Engineer: How does a binder cover exposed leucines and aromatic rings while accommodating the glutamates and lysines among them? That is the problem at this site on a DUF2695 domain-containing protein from Bacillota.

The target sequence is: MSELSKEEKKALLKKWKAAQNKKYILSKTKVRSLFRYLEAQLLKTACDNTLHFTEQWLENNLPPEKIESVIAEIREMGGYCDCEVLLNCYEKYDIETC

The starting minibinder is: SREELKSLLERMINAPLTPEQMLEAMKRLYELLKERGFSQHMLDGVRENIILLQAVAGEDDEDEDFVEFKASVMRRSRRIAFIAYIQLINQ

Here is the predicted structure of the unmutated complex.
């Protein structure tokens, strides 16, 4: 990896800042709950390359009419399995878990 | 080896690394994960975070947005390490 120019570093900051203002269907409180659930389940059971635990959480925590819309948001962020939800969606939702 | 990867991940999760130290740890993590055949989405996530760490390492900017951005990148780095650790212990 070559070093980033000063302008490239500023572009990354600007992109990050813009992402902080994006609004999602799940509230930040709900997102924290989802991520804690996924972490707990994945410590016990390996990811099966699906949204298995994510879908369980959604069914138990949201009205049925919102579930498909949330899944679509997660997939747009690159979350096609429970590991990818934690890996790729974390920054987009901008939550603090520790 | 498994033990090298586990030791690195535990340090990344638990030790108070500087952004510079985390950058070097994340680069090493990429190589170890690649050697052990971790998924492409895991490798891509690590590569993306190396770019972010490069943006914040070595920078001493008092701007409130930059300070928060750096903190966010460091939190993301520890989460990536934790996810890799989960996958490692389930192998």
């Amino acid at each position: 990896m070559s070093e980033l120019s000063k302008e490239e570093k500023k572009a990354l900051l600007k992109k990050w800042k813009a992402a902080q203002n994006k609004k999602y269907i799940l509230s930040k409180t709900k997102v924290r709950s989802l991520f804690r659930y996924l972490e707990a389940q994945l410590l016990k059971t390996a990811c099966d390359n699906t949204l298995h635990f994510t879908e369980q959480w959604l069914e138990n925590n949201l009205p049925p009419e919102k579930i498909e819309s949330v899944i679509a948001e997660i997939r747009e962020m690159g979350g096609y399995c429970d590991c990818e939800v934690l890996l790729n969606c974390y920054e987009k939702y901008d939550i603090e878990t520790c | 080896s498994r033990e090298e990867l586990k030791s690195l991940l535990e340090r990344m999760i638990n030790a108070p690394l500087t952004p510079e130290q985390m950058l070097e740890a994340m680069k090493r993590l990429y190589e170890l994960l690649k050697e052990r055949g971790f998924s492409q989405h895991m490798l891509d996530g690590v590569r993306e975070n190396i770019i972010l760490l490069q943006a914040v390492a070595g920078e001493d900017d008092e701007d409130e947005d930059f300070v928060e951005f750096k903190a966010s990148v460091m939190r993301r780095s520890r989460r990536i390490a934790f996810i890799a650790y989960i996958q490692l212990i389930n192998q």

Analyst: Every structure and outcome here is predicted, and none is measured. The binder mainly uses its third and fourth helices. Its Phe69 lies against target Leu12, Leu13 and Trp16, and its Ile83 against target Leu86 and Leu87. Each step is compared with the working design, the best variant up to that point.

Engineer: What comes of changing binder arginine 75 to leucine?

Analyst: Predicted affinity falls, so arginine stays. On helix 4, Arg75 forms a salt bridge with target Glu96. Leucine still touches that glutamate but cannot pair with its charge, a likely cost. Binder Arg79 also loses its hydrogen bond to target Thr97.

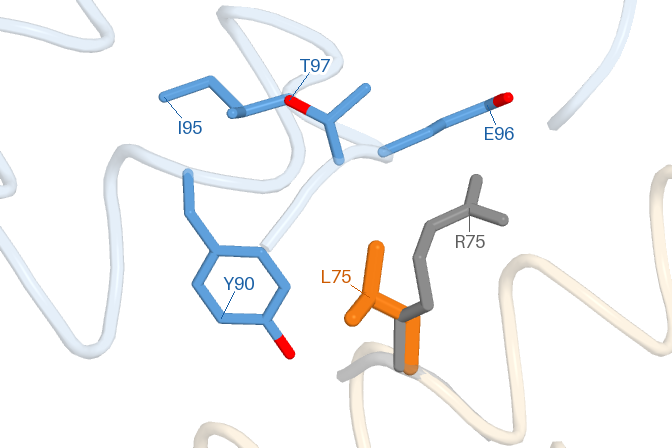
Arginine 75 to leucine, with the old side chain gray, the new one orange, and target Tyr90, Ile95, Glu96 and Thr97 blue. Throughout, dashed lines are the polar contacts of just the one model drawn; the text goes by what most predictions agree on, which may be fewer bonds.

Engineer: And phenylalanine 69 to tyrosine, with arginine 75 to lysine?

Analyst: This helix 4 pair is predicted to destabilize the complex and is set aside. Tyr69 keeps target Trp16 but loses Leu12 and Leu13, perhaps because its hydroxyl suits that greasy patch poorly. Lys75 only grazes target Asp94 and Glu96, without the salt bridge. Either substitution could be responsible.

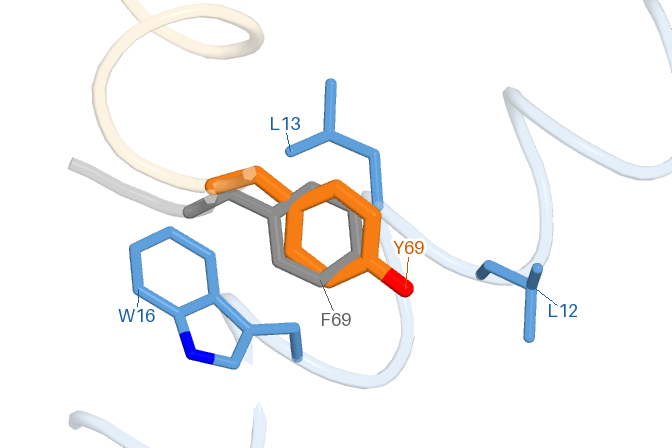
Phenylalanine 69 to tyrosine, beside target Leu12, Leu13 and Trp16.

Engineer: What about glutamate 59 to lysine and isoleucine 83 to lysine?

Analyst: They are expected to reduce affinity, and neither is kept. Glu59, in a binder loop, pairs with target Lys9, while Ile83 on helix 4 covers two target leucines. Charge repulsion and burial of a charge are plausible penalties, but the variant cannot be placed reliably, so its contacts are unknown.

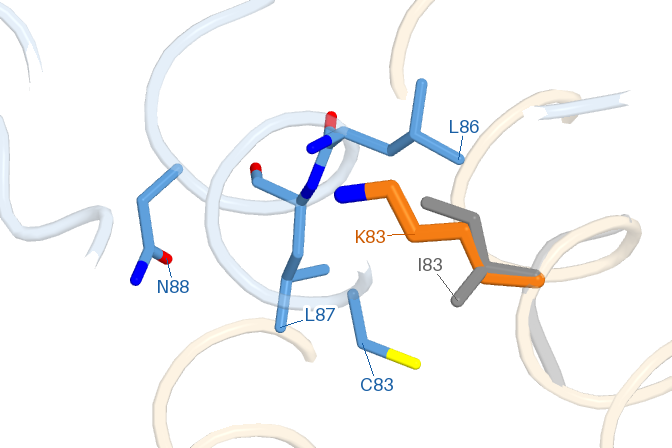
Isoleucine 83 to lysine, overlaid on the earlier design's pose, near target Cys83, Leu86, Leu87 and Asn88.

Engineer: Methionine 42 to leucine, together with glutamate 59 to proline?

Analyst: Predicted affinity is about level, and the working design stands. On helix 3, leucine makes lighter contact with target Leu87 than methionine does, and proline gives up the salt bridge to target Lys9. Neither original contact appears essential.

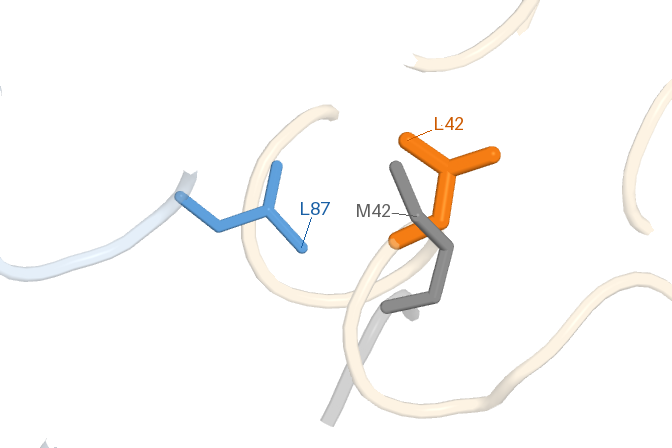
Methionine 42 to leucine, next to target Leu87.

Engineer: How does glycine 45 to lysine fare?

Analyst: The modelled interface improves, and Lys45 enters the working design. Glycine offers no lasting contact from this spot on helix 3. Lysine lays its hydrocarbon stem on target Leu87 and pairs its charge with Glu91, apparently serving both sides of the site's chemistry. Binder His41 also switches its hydrogen bond from target Glu84 to Asn88.

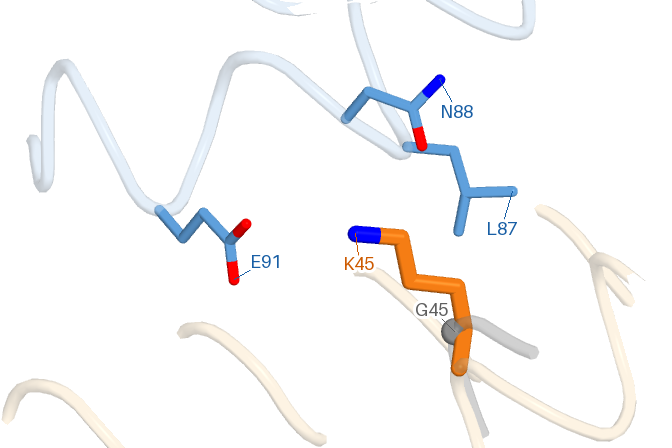
Glycine 45 to lysine, with target Leu87, Asn88 and Glu91.

Engineer: What about isoleucine 51 to phenylalanine with isoleucine 83 to leucine?

Analyst: Predicted affinity falls sharply, so both are dropped. On helix 3, Phe51 keeps target Leu4 and reaches Leu12, but binder Leu52 and Phe69 lose that leucine, and binder Gln54 loses target Leu4. The ring may be displacing its neighbours. Leu83 touches the same two target leucines as isoleucine, so its share is unclear.

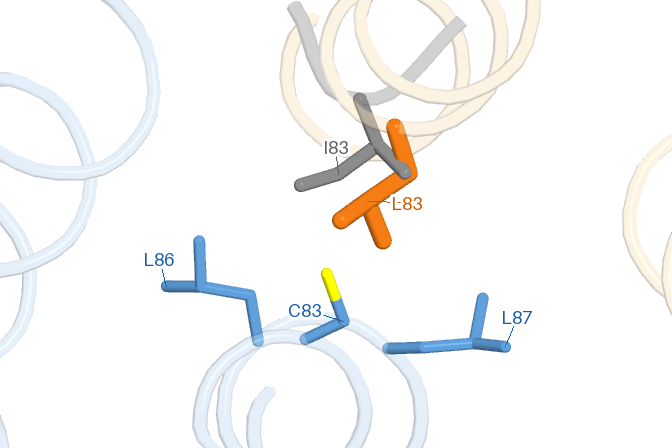
Isoleucine 83 to leucine, by target Cys83, Leu86 and Leu87.

Engineer: And phenylalanine 82 to tyrosine?

Analyst: It is predicted to impair binding, and phenylalanine stays. From helix 4, Phe82 rests against target Glu39 and Leu43, whereas tyrosine holds only Glu39. Binder Arg79 also loses target Leu86 and Thr97. The added hydroxyl may be awkward to accommodate here.

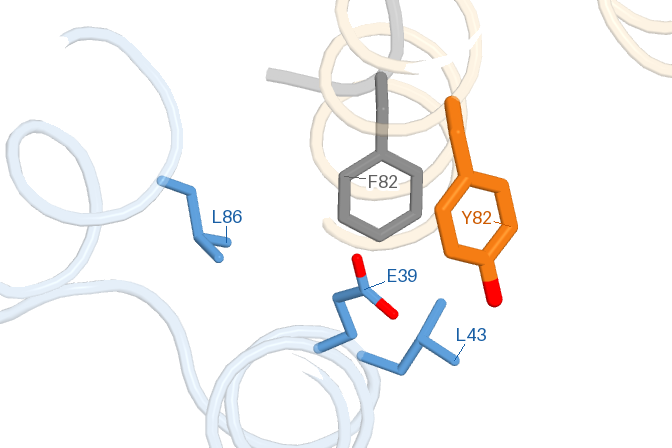
Phenylalanine 82 to tyrosine, near target Glu39, Leu43 and Leu86.

Engineer: What follows from arginine 76 to aspartate and arginine 78 to glutamine?

Analyst: Expected affinity hardly moves, and this helix 4 pair is not adopted. Arg76 touches target Tyr90 and forms a salt bridge with Glu91; aspartate instead puts a negative charge near that glutamate. Gln78 loses a faint contact with target Cys98. The contacts do not explain why the charge reversal is tolerated.

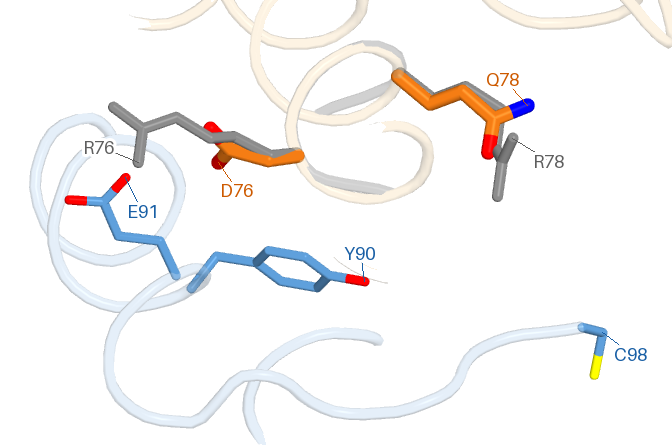
Arginine 76 to aspartate and arginine 78 to glutamine, with target Tyr90, Glu91 and Cys98.

Engineer: Suppose isoleucine 51 to phenylalanine comes with isoleucine 80 to valine?

Analyst: The modelled interface deteriorates, so both isoleucines remain. Phe51 spreads from target Leu4 onto Met1 and Leu12, while binder Leu52 and Gln54 again lose their contacts. Position 80 on helix 4 only brushes target Leu87 either way. Suspicion falls on the bulky ring, though no step isolates it.

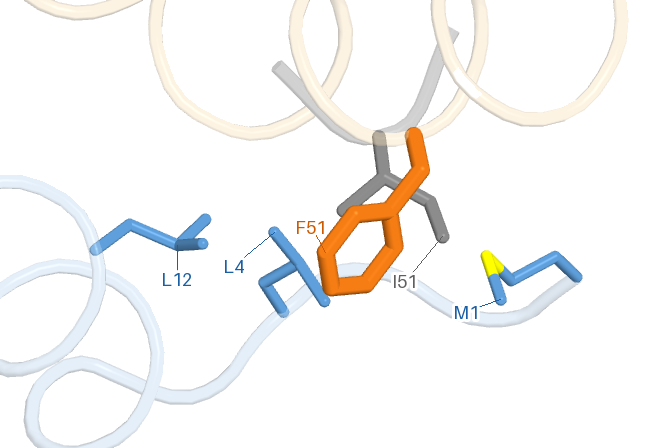
Isoleucine 51 to phenylalanine, among target Met1, Leu4 and Leu12.

Engineer: And isoleucine 51 to leucine with arginine 79 to leucine?

Analyst: Together they are predicted to destabilize the complex, and neither carries forward. Leu51 trades firm contact with target Leu4 for glancing ones with Leu4 and Leu12. On helix 4, Leu79 keeps target Leu86 and Tyr90 and adds Phe35, but lacks arginine's polar links to Glu39 and Thr97. The two effects cannot be separated.

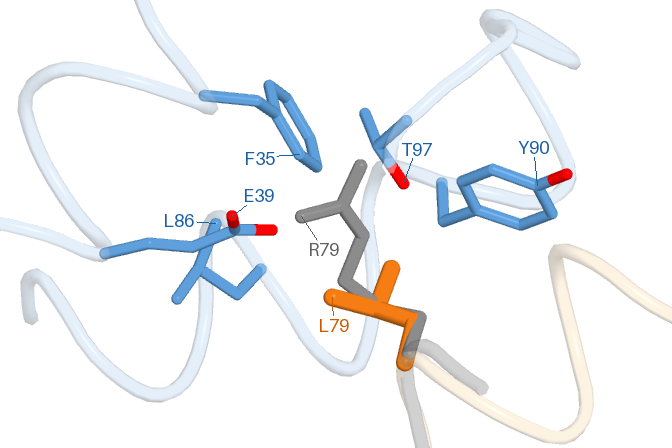
Arginine 79 to leucine, with target Phe35, Glu39, Leu86, Tyr90 and Thr97.

Engineer: What about isoleucine 83 to valine and asparagine 90 to histidine?

Analyst: This step is expected to enhance affinity, and both are kept. The smaller valine still covers target Leu86 and Leu87. At the end of helix 4, Asn90 touches target Ala46; histidine adds Thr45 and a hydrogen bond to the Leu42 backbone. Binder Phe82 gains target Leu86, and binder Tyr85 gains target Leu43. The helix may sit more snugly, through either substitution or both.

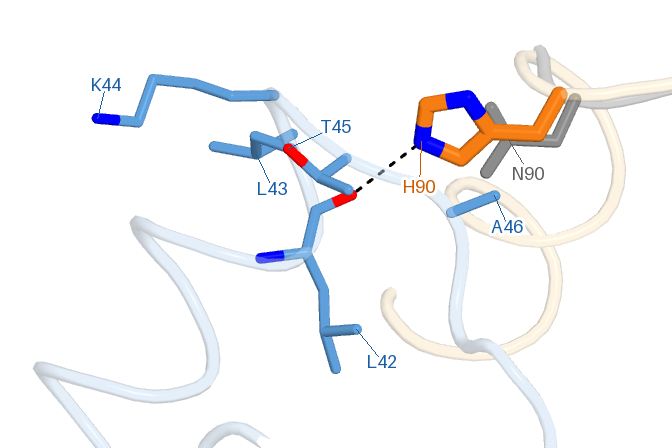
Asparagine 90 to histidine, alongside target Leu42 through Ala46.

Engineer: How about isoleucine 89 to tyrosine?

Analyst: Predicted affinity falls, leaving the working design as it is. Both side chains merely skim target Leu43 from helix 4, so the contacts offer no explanation.

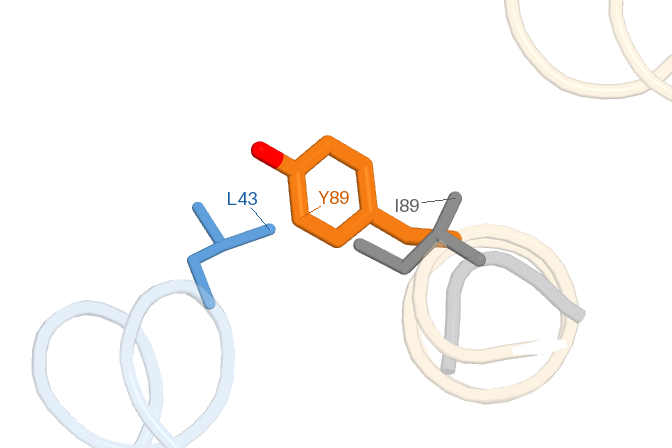
Isoleucine 89 to tyrosine, near target Leu43.

Engineer: What does phenylalanine 82 to tyrosine do in the present working design?

Analyst: Again it is predicted to impair binding and is left out. Tyrosine keeps target Glu39 and Leu43 but loses Leu86. The same outcome in two backgrounds suggests that the hydroxyl is unwelcome.

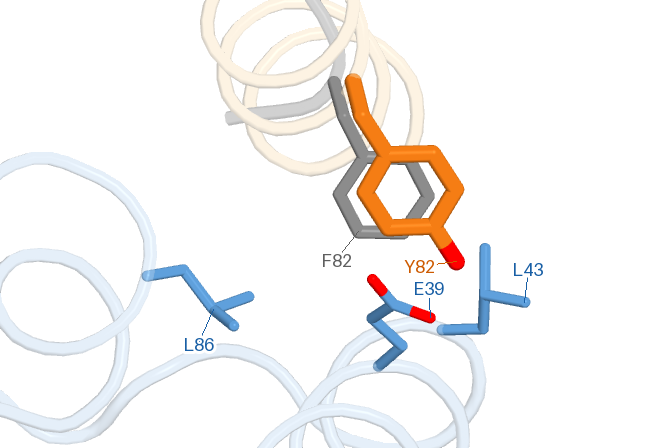
Phenylalanine 82 to tyrosine, with target Glu39, Leu43 and Leu86.

Engineer: And phenylalanine 82 to leucine?

Analyst: Modelled binding is about the same, and Phe82 remains. Leucine retains target Glu39 while losing both Leu43 and Leu86. Lost packing alone therefore seems not to explain the tyrosine result; extra length or polarity fits better.

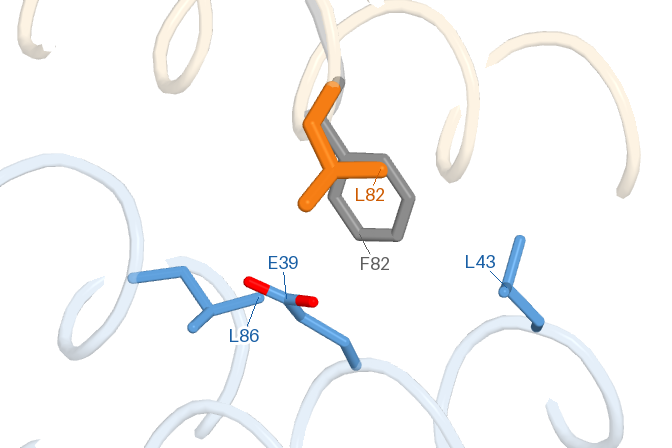
Phenylalanine 82 to leucine, beside target Glu39, Leu43 and Leu86.

Engineer: What happens with valine 83 to serine?

Analyst: Predicted affinity holds roughly steady, so valine stays. Serine keeps target Leu87 and lets go of Leu86, while binder Met42 gains contact with target Leu87, possibly compensating. A small polar residue appears acceptable here.

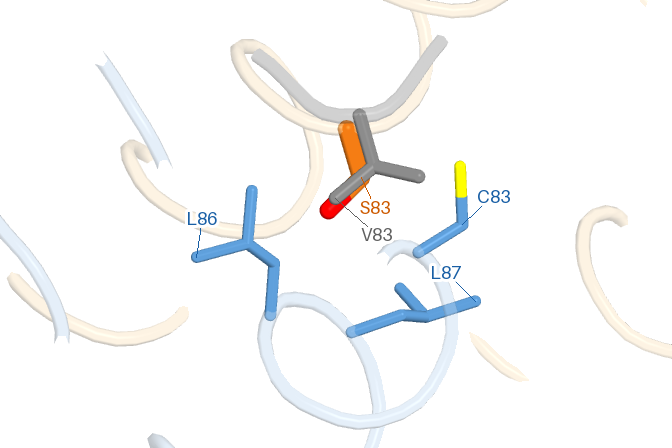
Valine 83 to serine, by target Cys83, Leu86 and Leu87.

Engineer: And aspartate 65 to glutamate?

Analyst: Little change in affinity is expected, and aspartate is retained. Either acid, early in helix 4, lies against target Lys17 and forms a salt bridge with it. The flexible lysine probably absorbs the difference in length.

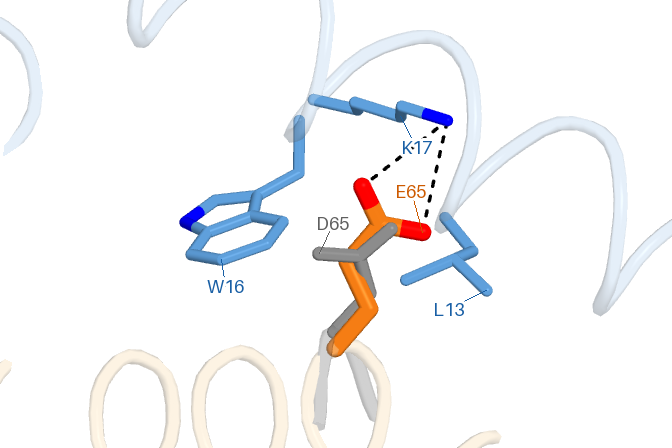
Aspartate 65 to glutamate, near target Leu13, Trp16 and Lys17.

Engineer: What of histidine 41 to glutamine with glutamate 68 to lysine?

Analyst: The pair is predicted to stabilize the complex and joins the working design. On helix 3, His41 hydrogen-bonds to target Asn88; glutamine bonds to both Glu84 and Asn88 and touches Leu87. Position 68 on helix 4 leans on target Trp16 with either charge. Binder Met42 also gains target Leu87, and binder Arg75 bonds to the backbone of target Ile95. Glutamine's amide offers a plausible explanation, but Lys68 may contribute.

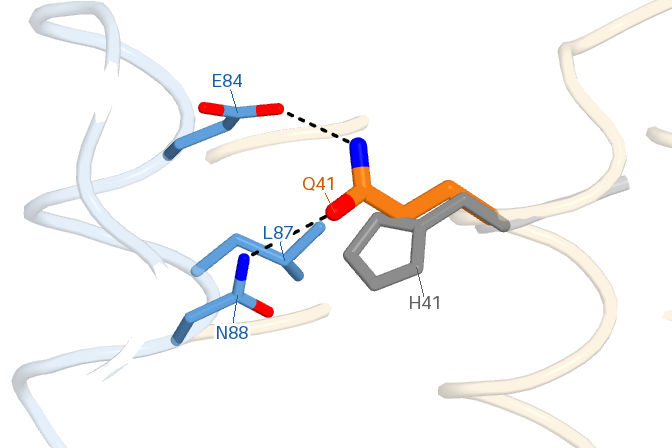
Histidine 41 to glutamine, with target Glu84, Leu87 and Asn88.

Engineer: How does arginine 79 to methionine fare?

Analyst: Predicted affinity rises, and methionine is kept. It preserves contact with target Leu86 and Tyr90, and lies against Glu39 where arginine forms a salt bridge. A flexible, uncharged chain may suit this partly hydrophobic spot because it avoids the cost of stripping water from a charge. The earlier Leu79 pair therefore probably suffers from leucine's branched shape or from Leu51, more than from the missing bridge.

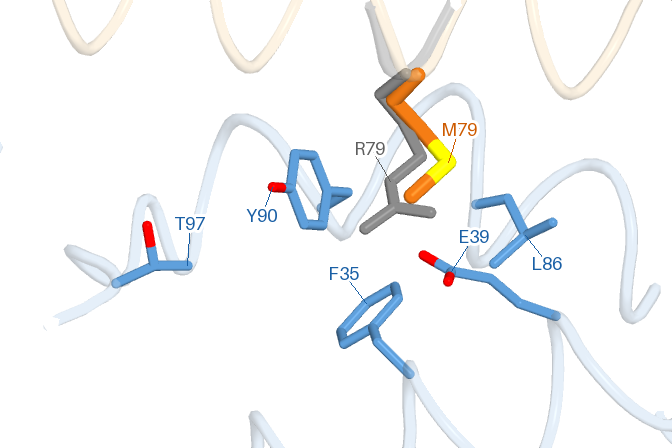
Arginine 79 to methionine, among target Phe35, Glu39, Leu86, Tyr90 and Thr97.

Engineer: Which design comes out best overall?

Analyst: The present working design, whose predicted binding is far better than the start's. It carries the substituted residues Gln41, Lys45, Lys68, Met79, Val83 and His90.

Its sequence is: SREELKSLLERMINAPLTPEQMLEAMKRLYELLKERGFSQQMLDKVRENIILLQAVAGEDDEDEDFVKFKASVMRRSRMIAFVAYIQLIHQ

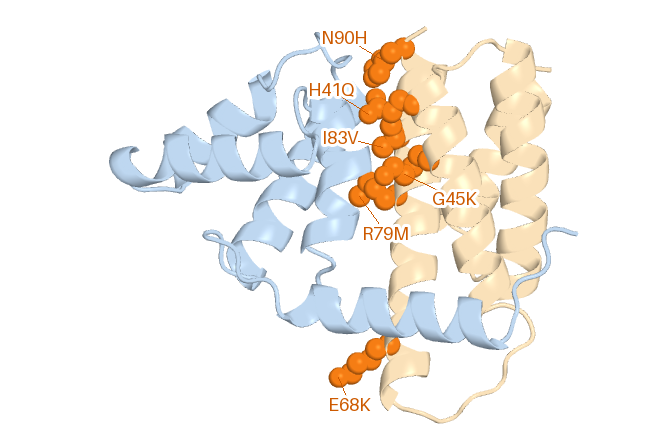
The final complex, with the target pale blue, the binder pale orange, and side chains that differ from the start as orange spheres.

Engineer: So what does this target want from a binder?

Analyst: The predictions favor nonpolar packing along helix 4, bordered by well-placed polar groups. The clearest single gains are binder Lys45, spanning target Leu87 and Glu91, and binder Met79, against target Leu86 and Tyr90. Arginine is preferred over leucine at binder position 75, facing the target's acidic loop, and position 82 takes phenylalanine or leucine.

With less certainty, because the evidence comes mostly from paired substitutions, they favor binder Phe69 on the patch around target Trp16, isoleucine at 51, and a small residue at 83. Hydrogen-bonding side chains also appear useful, with binder Gln41 reaching target Glu84 and Asn88, and binder His90 reaching the backbone of target Leu42 and Leu43.

On the binder, the predictions argue against tyrosine at 82 or 89 and, more tentatively, tyrosine at 69, phenylalanine at 51, and lysine or leucine at 83. Salt bridges need judging individually, since those from binder positions 59, 76 and 79 appear dispensable.